Biochemist: What surface does this minibinder cover on its target, an HTH araC/xylS-type domain-containing protein from unclassified Devosia? Here are the sequences.

Target: MNMLDMRANEVETQLVDAVAAALKSRLARPIPAYLRRDRRGSGGLAAWQENRVARHIVDNADRPLRVSKLADLAGLSSSHFSRAFRASFGLSPHKMLAHHRIMQAKHLLLSTDLPLSEIASACGYVDQSHFSRRFHRHTSTSPGRWRRDHQCPPISKGQVHA

Starting binder: MSYSELVRLLREAAEEGAESHVLVDGREARVAFRKDEDDGTYVADVYLEGRRYELNQYTIFIMLVRAAERQ

Computed backbone of the complex, before any changes:
Amino acid sequence: MNMLDMRANEVETQLVDAVAAALKSRLARPIPAYLRRDRRGSGGLAAWQENRVARHIVDNADRPLRVSKLADLAGLSSSHFSRAFRASFGLSPHKMLAHHRIMQAKHLLLSTDLPLSEIASACGYVDQSHFSRRFHRHTSTSPGRWRRDHQCPPISKGQVHA
Amino acid sequence: MSYSELVRLLREAAEEGAESHVLVDGREARVAFRKDEDDGTYVADVYLEGRRYELNQYTIFIMLVRAAERQ
Repeated sequence: MNMLDMRANEVETQLVDAVAAALKSRLARPIPAYLRRDRRGSGGLAAWQENRVARHIVDNADRPLRVSKLADLAGLSSSHFSRAFRASFGLSPHKMLAHHRIMQAKHLLLSTDLPLSEIASACGYVDQSHFSRRFHRHTSTSPGRWRRDHQCPPISKGQVHA
Repeated sequence: MSYSELVRLLREAAEEGAESHVLVDGREARVAFRKDEDDGTYVADVYLEGRRYELNQYTIFIMLVRAAERQ
């Protein structure tokens, strides 16, 4: 574990705390009874199932996704799980993994000088060409161009970037 | 909190154009919510110590799950 990984963990904790604090007043609002009624009857996952499968996708993002493993964690058959996952999240497990991998790639593109091939490998892509196509699909630009467009010049003392 | 509850909160915040100034570990942060025009997901922009961090609804959910498991 290097210093960049430790710094990223600290920033992640601060980011999640900021978002949670910003949502706090909305969490206190009463939920109308019709919104609390039997959402599970629509075929979705329960909250504990959502949490367990999302955790697994994140912890194993650098390797191939096994839908049978996710189904086991949720206590469901694979076919039932696939339908319930889509009902809850609005996309497939593979698409959720793709979104997470792209977020990881953006962080590596900005926080490191790693070549694109190493970023591709770290995010679970088979090679740089595959990574570039998936990245373009999500961001409408290549990873190299995206990095150049989002790189800041050397930071001026005391200046806040807008 | 379920994923659908999180998405509802993010949608409401984005529709209201909500911005919040919060303290995180003694540091000021500004959080703004929006809908991403390209993929339709909801996004939080977190401004912290002179940097802007973009977090989509999936990332926010996963980060909240990880935080809950730590404590």

Structural biologist: A mostly helical one. The binder's sheet and first helix lie along the target helix running through Leu15, Val19 and Leu23, while its second helix reaches target Asn51, Val58 and His99. All structures here are computed, and their implications for binding are estimates that no experiment has tested.

Biochemist: Each candidate is compared with the parent, the best design so far. What does p.Tyr58Asn do in the binder's second helix?

Structural biologist: It is expected to hurt. Tyrosine rests against target Leu91 and His99, whereas asparagine reaches only Met96. The small polar amide probably cannot cover the patch that the ring did.

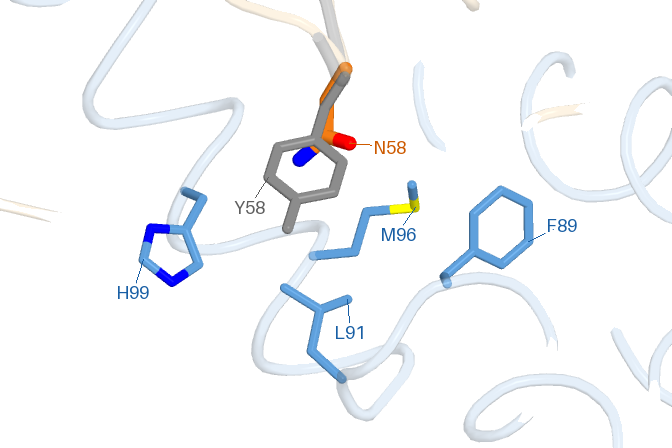
The p.Tyr58Asn swap near target Phe89, Leu91, Met96 and His99, with the old side chain gray, the new one orange and target residues blue. These views use one predicted model apiece and draw its polar contacts as dashes; the text goes by what most predictions agree on, which may be fewer bonds.

Biochemist: And p.Arg8Gln, in the first helix?

Structural biologist: It ranks about level with the parent. Arginine only grazes target Ile31 and Leu35, and glutamine makes no lasting contact, so this position seems to contribute little.

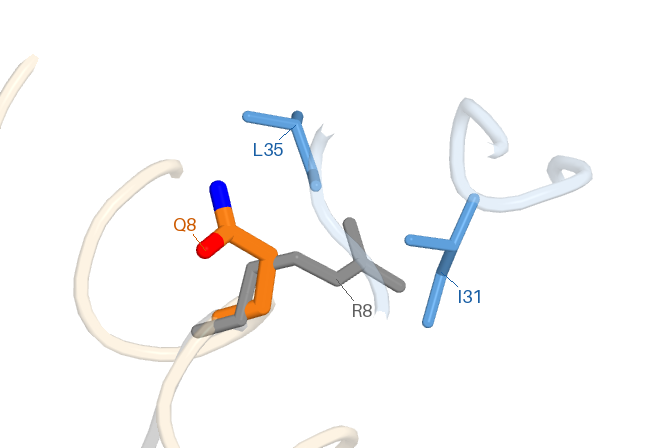
The p.Arg8Gln swap beside target Ile31 and Leu35.

Biochemist: What about p.Arg27Lys with p.Phe33Trp, both in the second strand?

Structural biologist: The pair ranks worse. Either residue at 27 just brushes target Gln14. Phenylalanine contacts target Ala22 and Leu23, but tryptophan keeps only Leu23. The binder shifts, losing the salt bridge from its Glu54 to target Lys106. The larger ring may fit poorly, though the swaps cannot be separated.

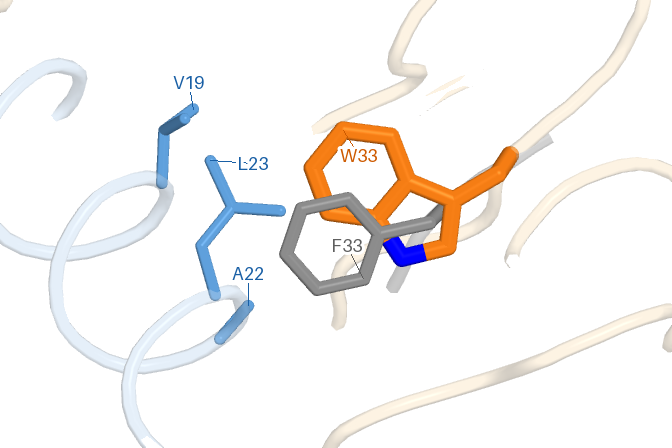
The p.Phe33Trp swap with target Val19, Ala22 and Leu23.

Biochemist: How does p.Leu10Gly fare in the first helix?

Structural biologist: It is a predicted loss. Leucine packs against target Leu23, which glycine hardly reaches. That removes a hydrophobic contact, and glycine may also loosen the helix.

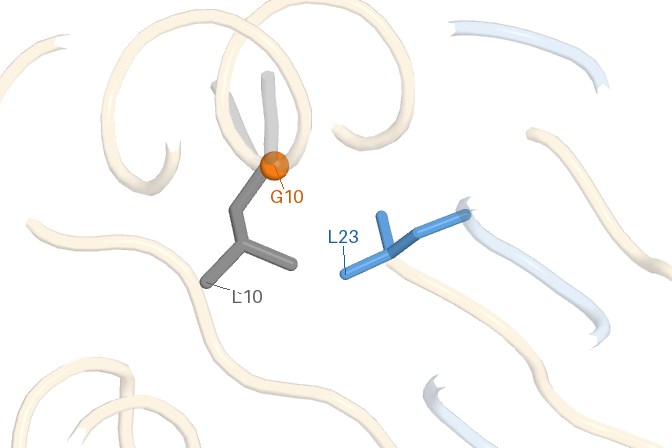
The p.Leu10Gly swap next to target Leu23.

Biochemist: What happens with p.Asp39Tyr, in a loop?

Structural biologist: The prediction is essentially unchanged. Aspartate skims target His99, while tyrosine hydrogen-bonds to the backbone of target His138. Binder Ile60 meanwhile loses target Val19, and the extra bond brings no net benefit.

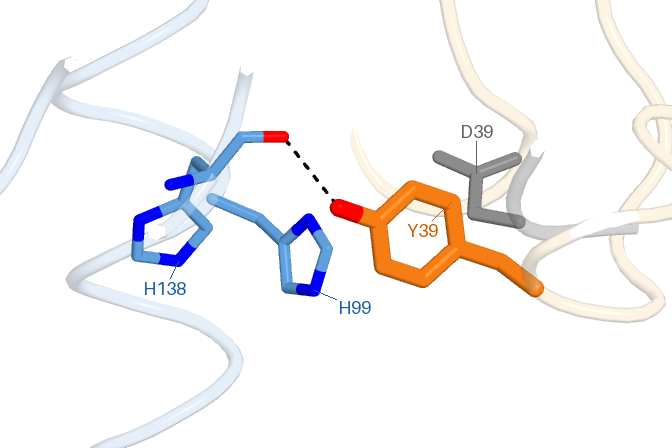
The p.Asp39Tyr swap with target His99 and His138.

Biochemist: And p.Val46Ser, in the third strand?

Structural biologist: That is expected to reduce affinity sharply. Both residues touch target Leu15, but the binder moves, and its Ala13, Ser20 and Val22 lose contact with target Arg26, Ala22 and Ala21, respectively. A hydroxyl is probably a poor partner for this nonpolar surface.

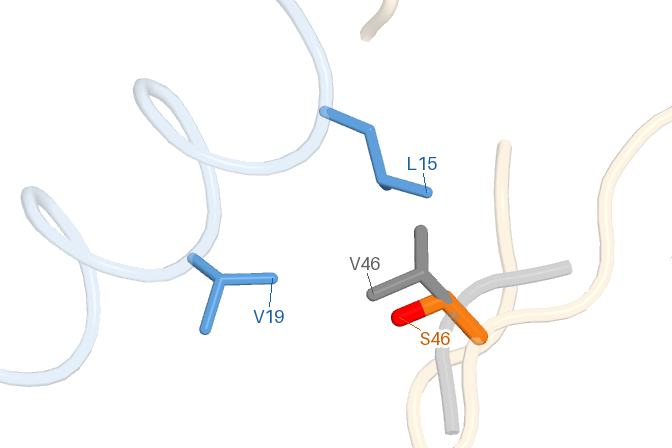
The p.Val46Ser swap near target Leu15 and Val19, with the old binder overlaid on the new pose.

Biochemist: What does p.Ile62Trp do to the second helix's interface?

Structural biologist: It ranks much like the parent. Tryptophan keeps isoleucine's contact with target Val58 and adds Glu12, while binder Arg66 loses its hold on that valine. There seems to be room for bulk, without a reward.

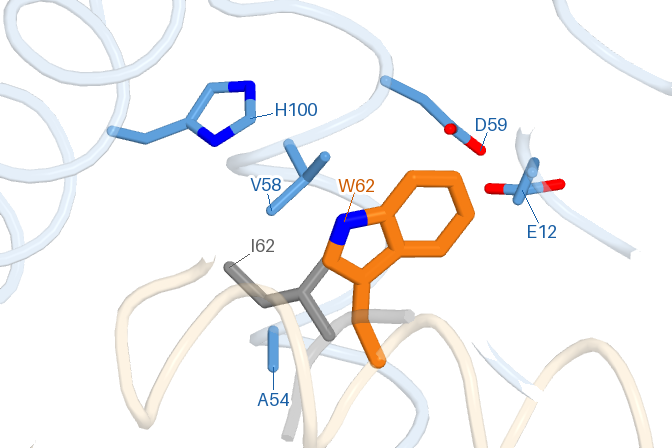
The p.Ile62Trp swap among target Glu12, Ala54, Val58, Asp59 and His100.

Biochemist: How about p.Val31Met, in the second strand?

Structural biologist: It is expected to hurt. Both side chains sit against target Ala18 and Ala22, so the contacts do not explain it. Compact, branched valine may simply suit a strand facing small residues.

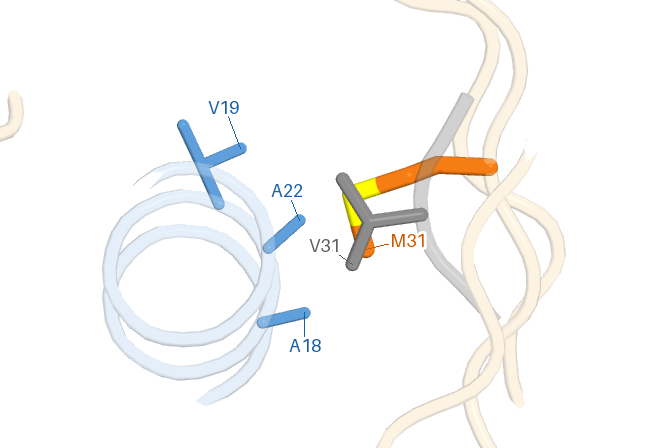
The p.Val31Met swap facing target Ala18, Val19 and Ala22.

Biochemist: And p.Ala44Phe, in the third strand?

Structural biologist: This candidate ranks worse. Phenylalanine presses on target Val19, which alanine only grazed, but binder Leu9, Phe33 and Leu64 lose target Arg26, Ala22 and Val16, respectively. The ring may wedge the surfaces apart.

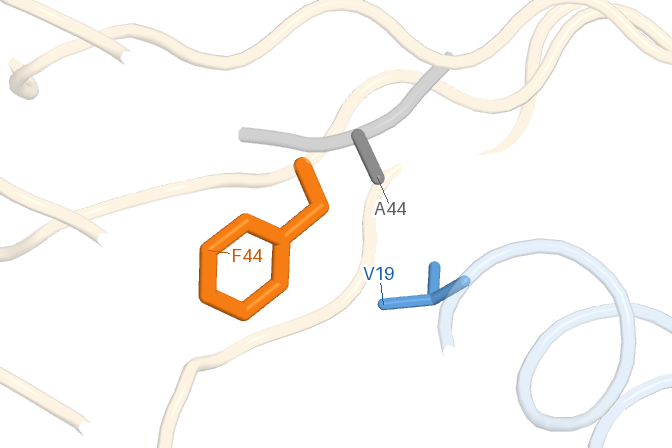
The p.Ala44Phe swap against target Val19.

Biochemist: What comes of p.Leu10Met with p.Phe61Thr, one in each helix?

Structural biologist: A predicted loss. Leucine lay against target Leu23, and phenylalanine against target Glu50, Ala54 and Phe89. Neither replacement holds a steady contact. Two hydrophobic anchors disappear together, so neither alone can be blamed.

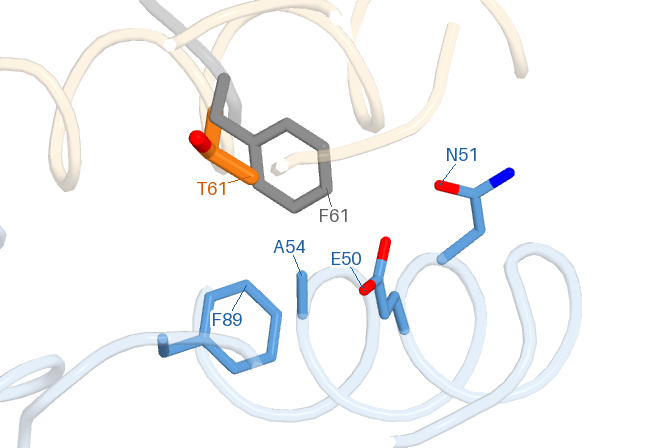
The p.Phe61Thr swap near target Glu50, Asn51, Ala54 and Phe89.

Biochemist: What about p.Asp39Glu, back in the loop?

Structural biologist: It ranks better and becomes the parent. Glutamate makes no lasting contact, losing even aspartate's brush with target His99. Elsewhere, binder Arg51 gains target Leu110 and binder Ile62 gains target Met96, while binder Arg66 loses its salt bridge to target Glu12. Any benefit looks indirect, and its cause is unclear.

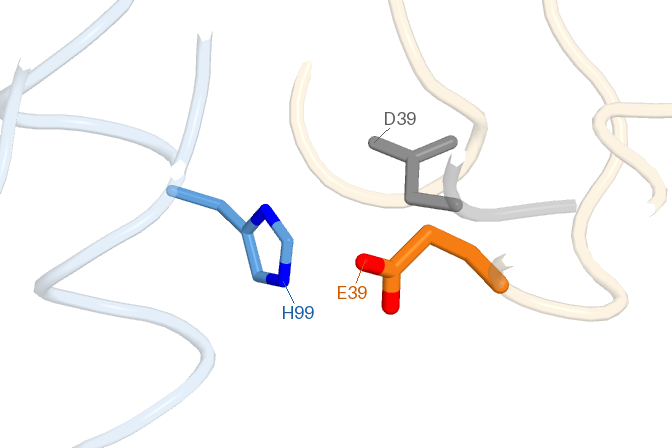
The p.Asp39Glu swap near target His99.

Biochemist: With Glu39 in place, what does p.Val65Ala do in the second helix?

Structural biologist: It is expected to enhance affinity, and it is carried forward. Alanine still touches target Asn51, and binder Met1 gains a backbone hydrogen bond to that residue. The smaller side chain may let the partners settle closer, and alanine also suits a helix.

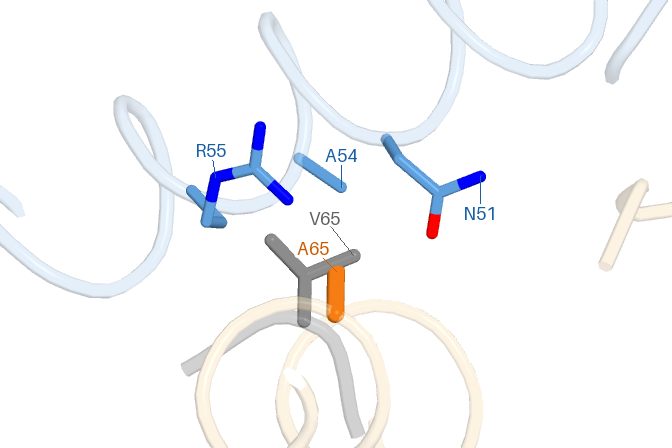
The p.Val65Ala swap beside target Asn51, Ala54 and Arg55.

Biochemist: And p.Glu16Gln, in the first helix?

Structural biologist: That is a large predicted loss. Glutamate's salt bridge with target Arg26 becomes a neutral hydrogen bond, and binder Asn56 loses target Met103. Since the two side chains are nearly the same shape, the negative charge is probably what matters.

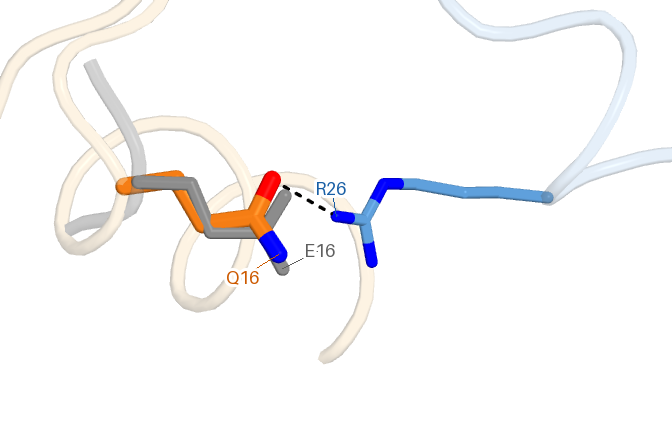
The p.Glu16Gln swap with target Arg26.

Biochemist: How do p.Ala65Leu and p.Arg66Glu fare together in the second helix?

Structural biologist: They rank far worse. Leucine still touches target Asn51, but binder Met1 loses its hydrogen bond there. Arginine lay against target Val58 and paired with Asp59, whereas glutamate puts a negative charge near target Glu12. Crowding and repulsion could both contribute.

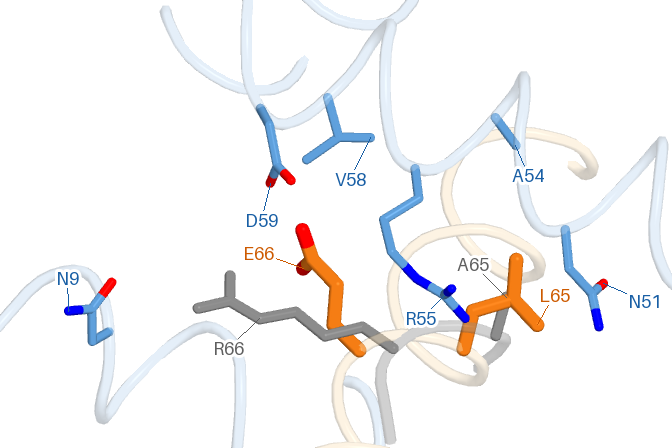
The p.Arg66Glu and p.Ala65Leu swaps among target Asn9, Asn51, Ala54, Arg55, Val58 and Asp59.

Biochemist: What about p.Glu16Leu with p.Phe33Pro?

Structural biologist: The pair is expected to hurt badly. Leucine gives up the salt bridge to target Arg26 and only skims Leu27. Proline loses target Ala22, scarcely reaches Leu23, and removes a backbone NH from the strand. The binder shifts. Losing the charge fits the glutamine result, but proline's share is unknown.

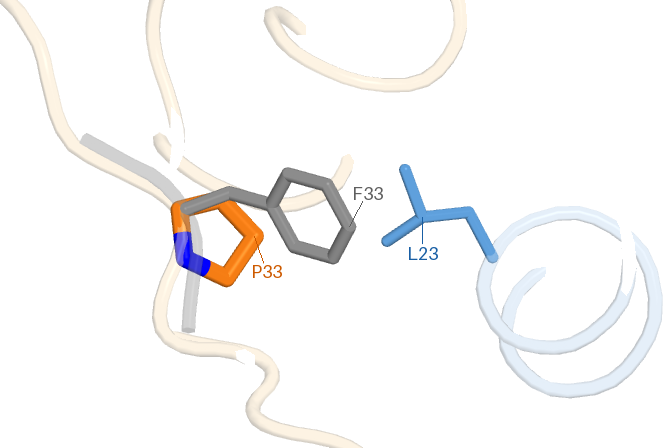
The p.Phe33Pro swap near target Leu23, with the old binder overlaid on the new pose.

Biochemist: And p.Ala65Met by itself?

Structural biologist: Predicted affinity falls steeply. Methionine keeps the contact with target Asn51, yet binder Met1 again loses its hydrogen bond, and binder Val31 and Tyr53 lose target Val19 and Ser111. Together with the valine and leucine results, this suggests there is little room at 65.

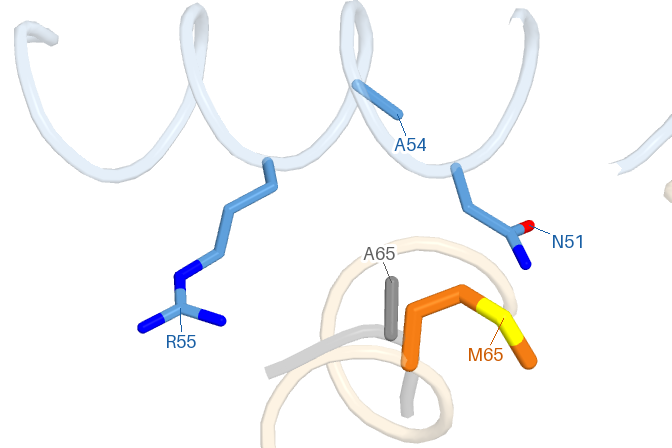
The p.Ala65Met swap beside target Asn51, Ala54 and Arg55.

Biochemist: What does p.Tyr58Leu do?

Structural biologist: It ranks far below the parent. Tyrosine now spans target Leu91, Met96 and His99, while leucine keeps only Met96, as asparagine did. Hydrophobicity alone seems insufficient, and the ring's reach probably counts.

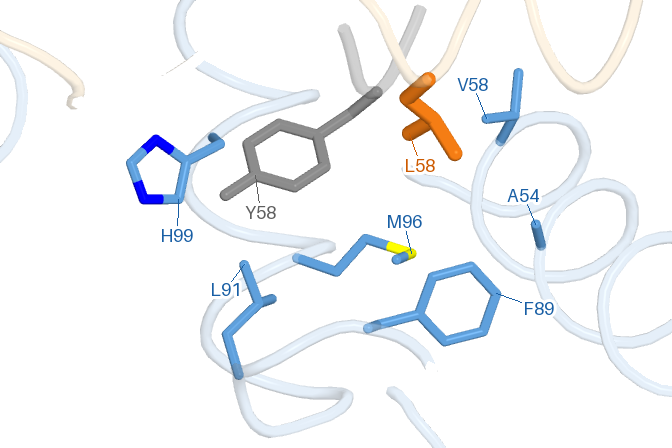
The p.Tyr58Leu swap among target Ala54, Val58, Phe89, Leu91, Met96 and His99.

Biochemist: And p.Leu55Met in the fourth strand, with p.Met63Leu in the second helix?

Structural biologist: Together they are expected to help, and both are kept. Position 55 retains target Leu15 and trades His107 for Val16. Position 63 retains target Glu12 and Val16 but drops His100. Binder Ala65 gains target Ala54 and Arg55, and binder Arg66 hydrogen-bonds to target Asn9. The nonpolar side chains may interlock better, though neither swap can be credited alone.

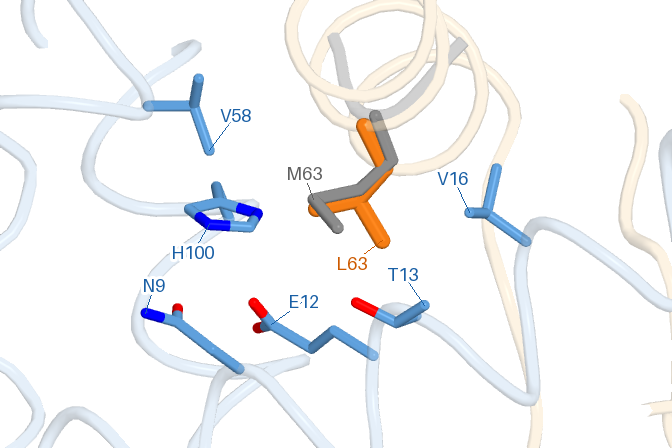
The p.Met63Leu swap among target Asn9, Glu12, Thr13, Val16, Val58 and His100.

Biochemist: Which design is best overall?

Structural biologist: That one, carrying p.Asp39Glu, p.Leu55Met, p.Met63Leu and p.Val65Ala. It ranks far better than the start, with a confidently predicted interface.

Final binder: MSYSELVRLLREAAEEGAESHVLVDGREARVAFRKDEDEGTYVADVYLEGRRYEMNQYTIFILLARAAERQ

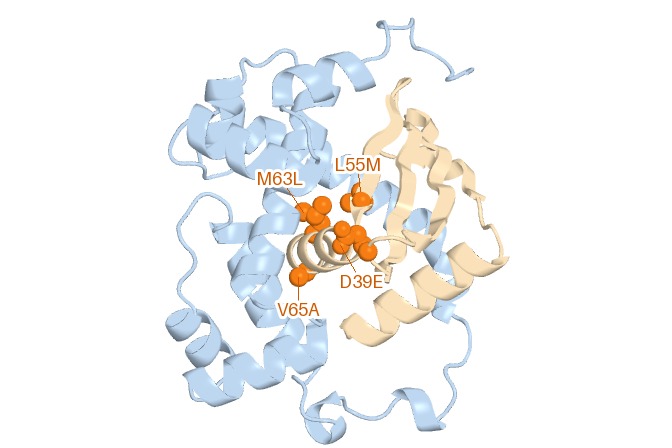
The whole final complex, with the target pale blue, the binder pale orange and the side chains that differ from the start as orange spheres.

Biochemist: So what does this target want from a binder?

Structural biologist: The predictions favor closely fitted nonpolar side chains along the target helix from Leu15 to Leu23. On the binder, that means Leu10, valines at 31 and 46, and a small Ala44, with Met55 and Leu63 supported as a pair. They favor Tyr58 across target Leu91, Met96 and His99, a negative charge at binder 16 facing target Arg26, and alanine at 65. Binder Phe33, Phe61 and Arg66 look worth keeping, although each was changed only alongside another swap. Glutamate is preferred at 39 for unclear reasons, while 8 and 62 tolerate the swaps tried.

The predictions argue against bulk at binder 44 or 65, a polar residue at 46, losing the ring at 58 or the charge at 16, and probably an acid at 66 near target Glu12.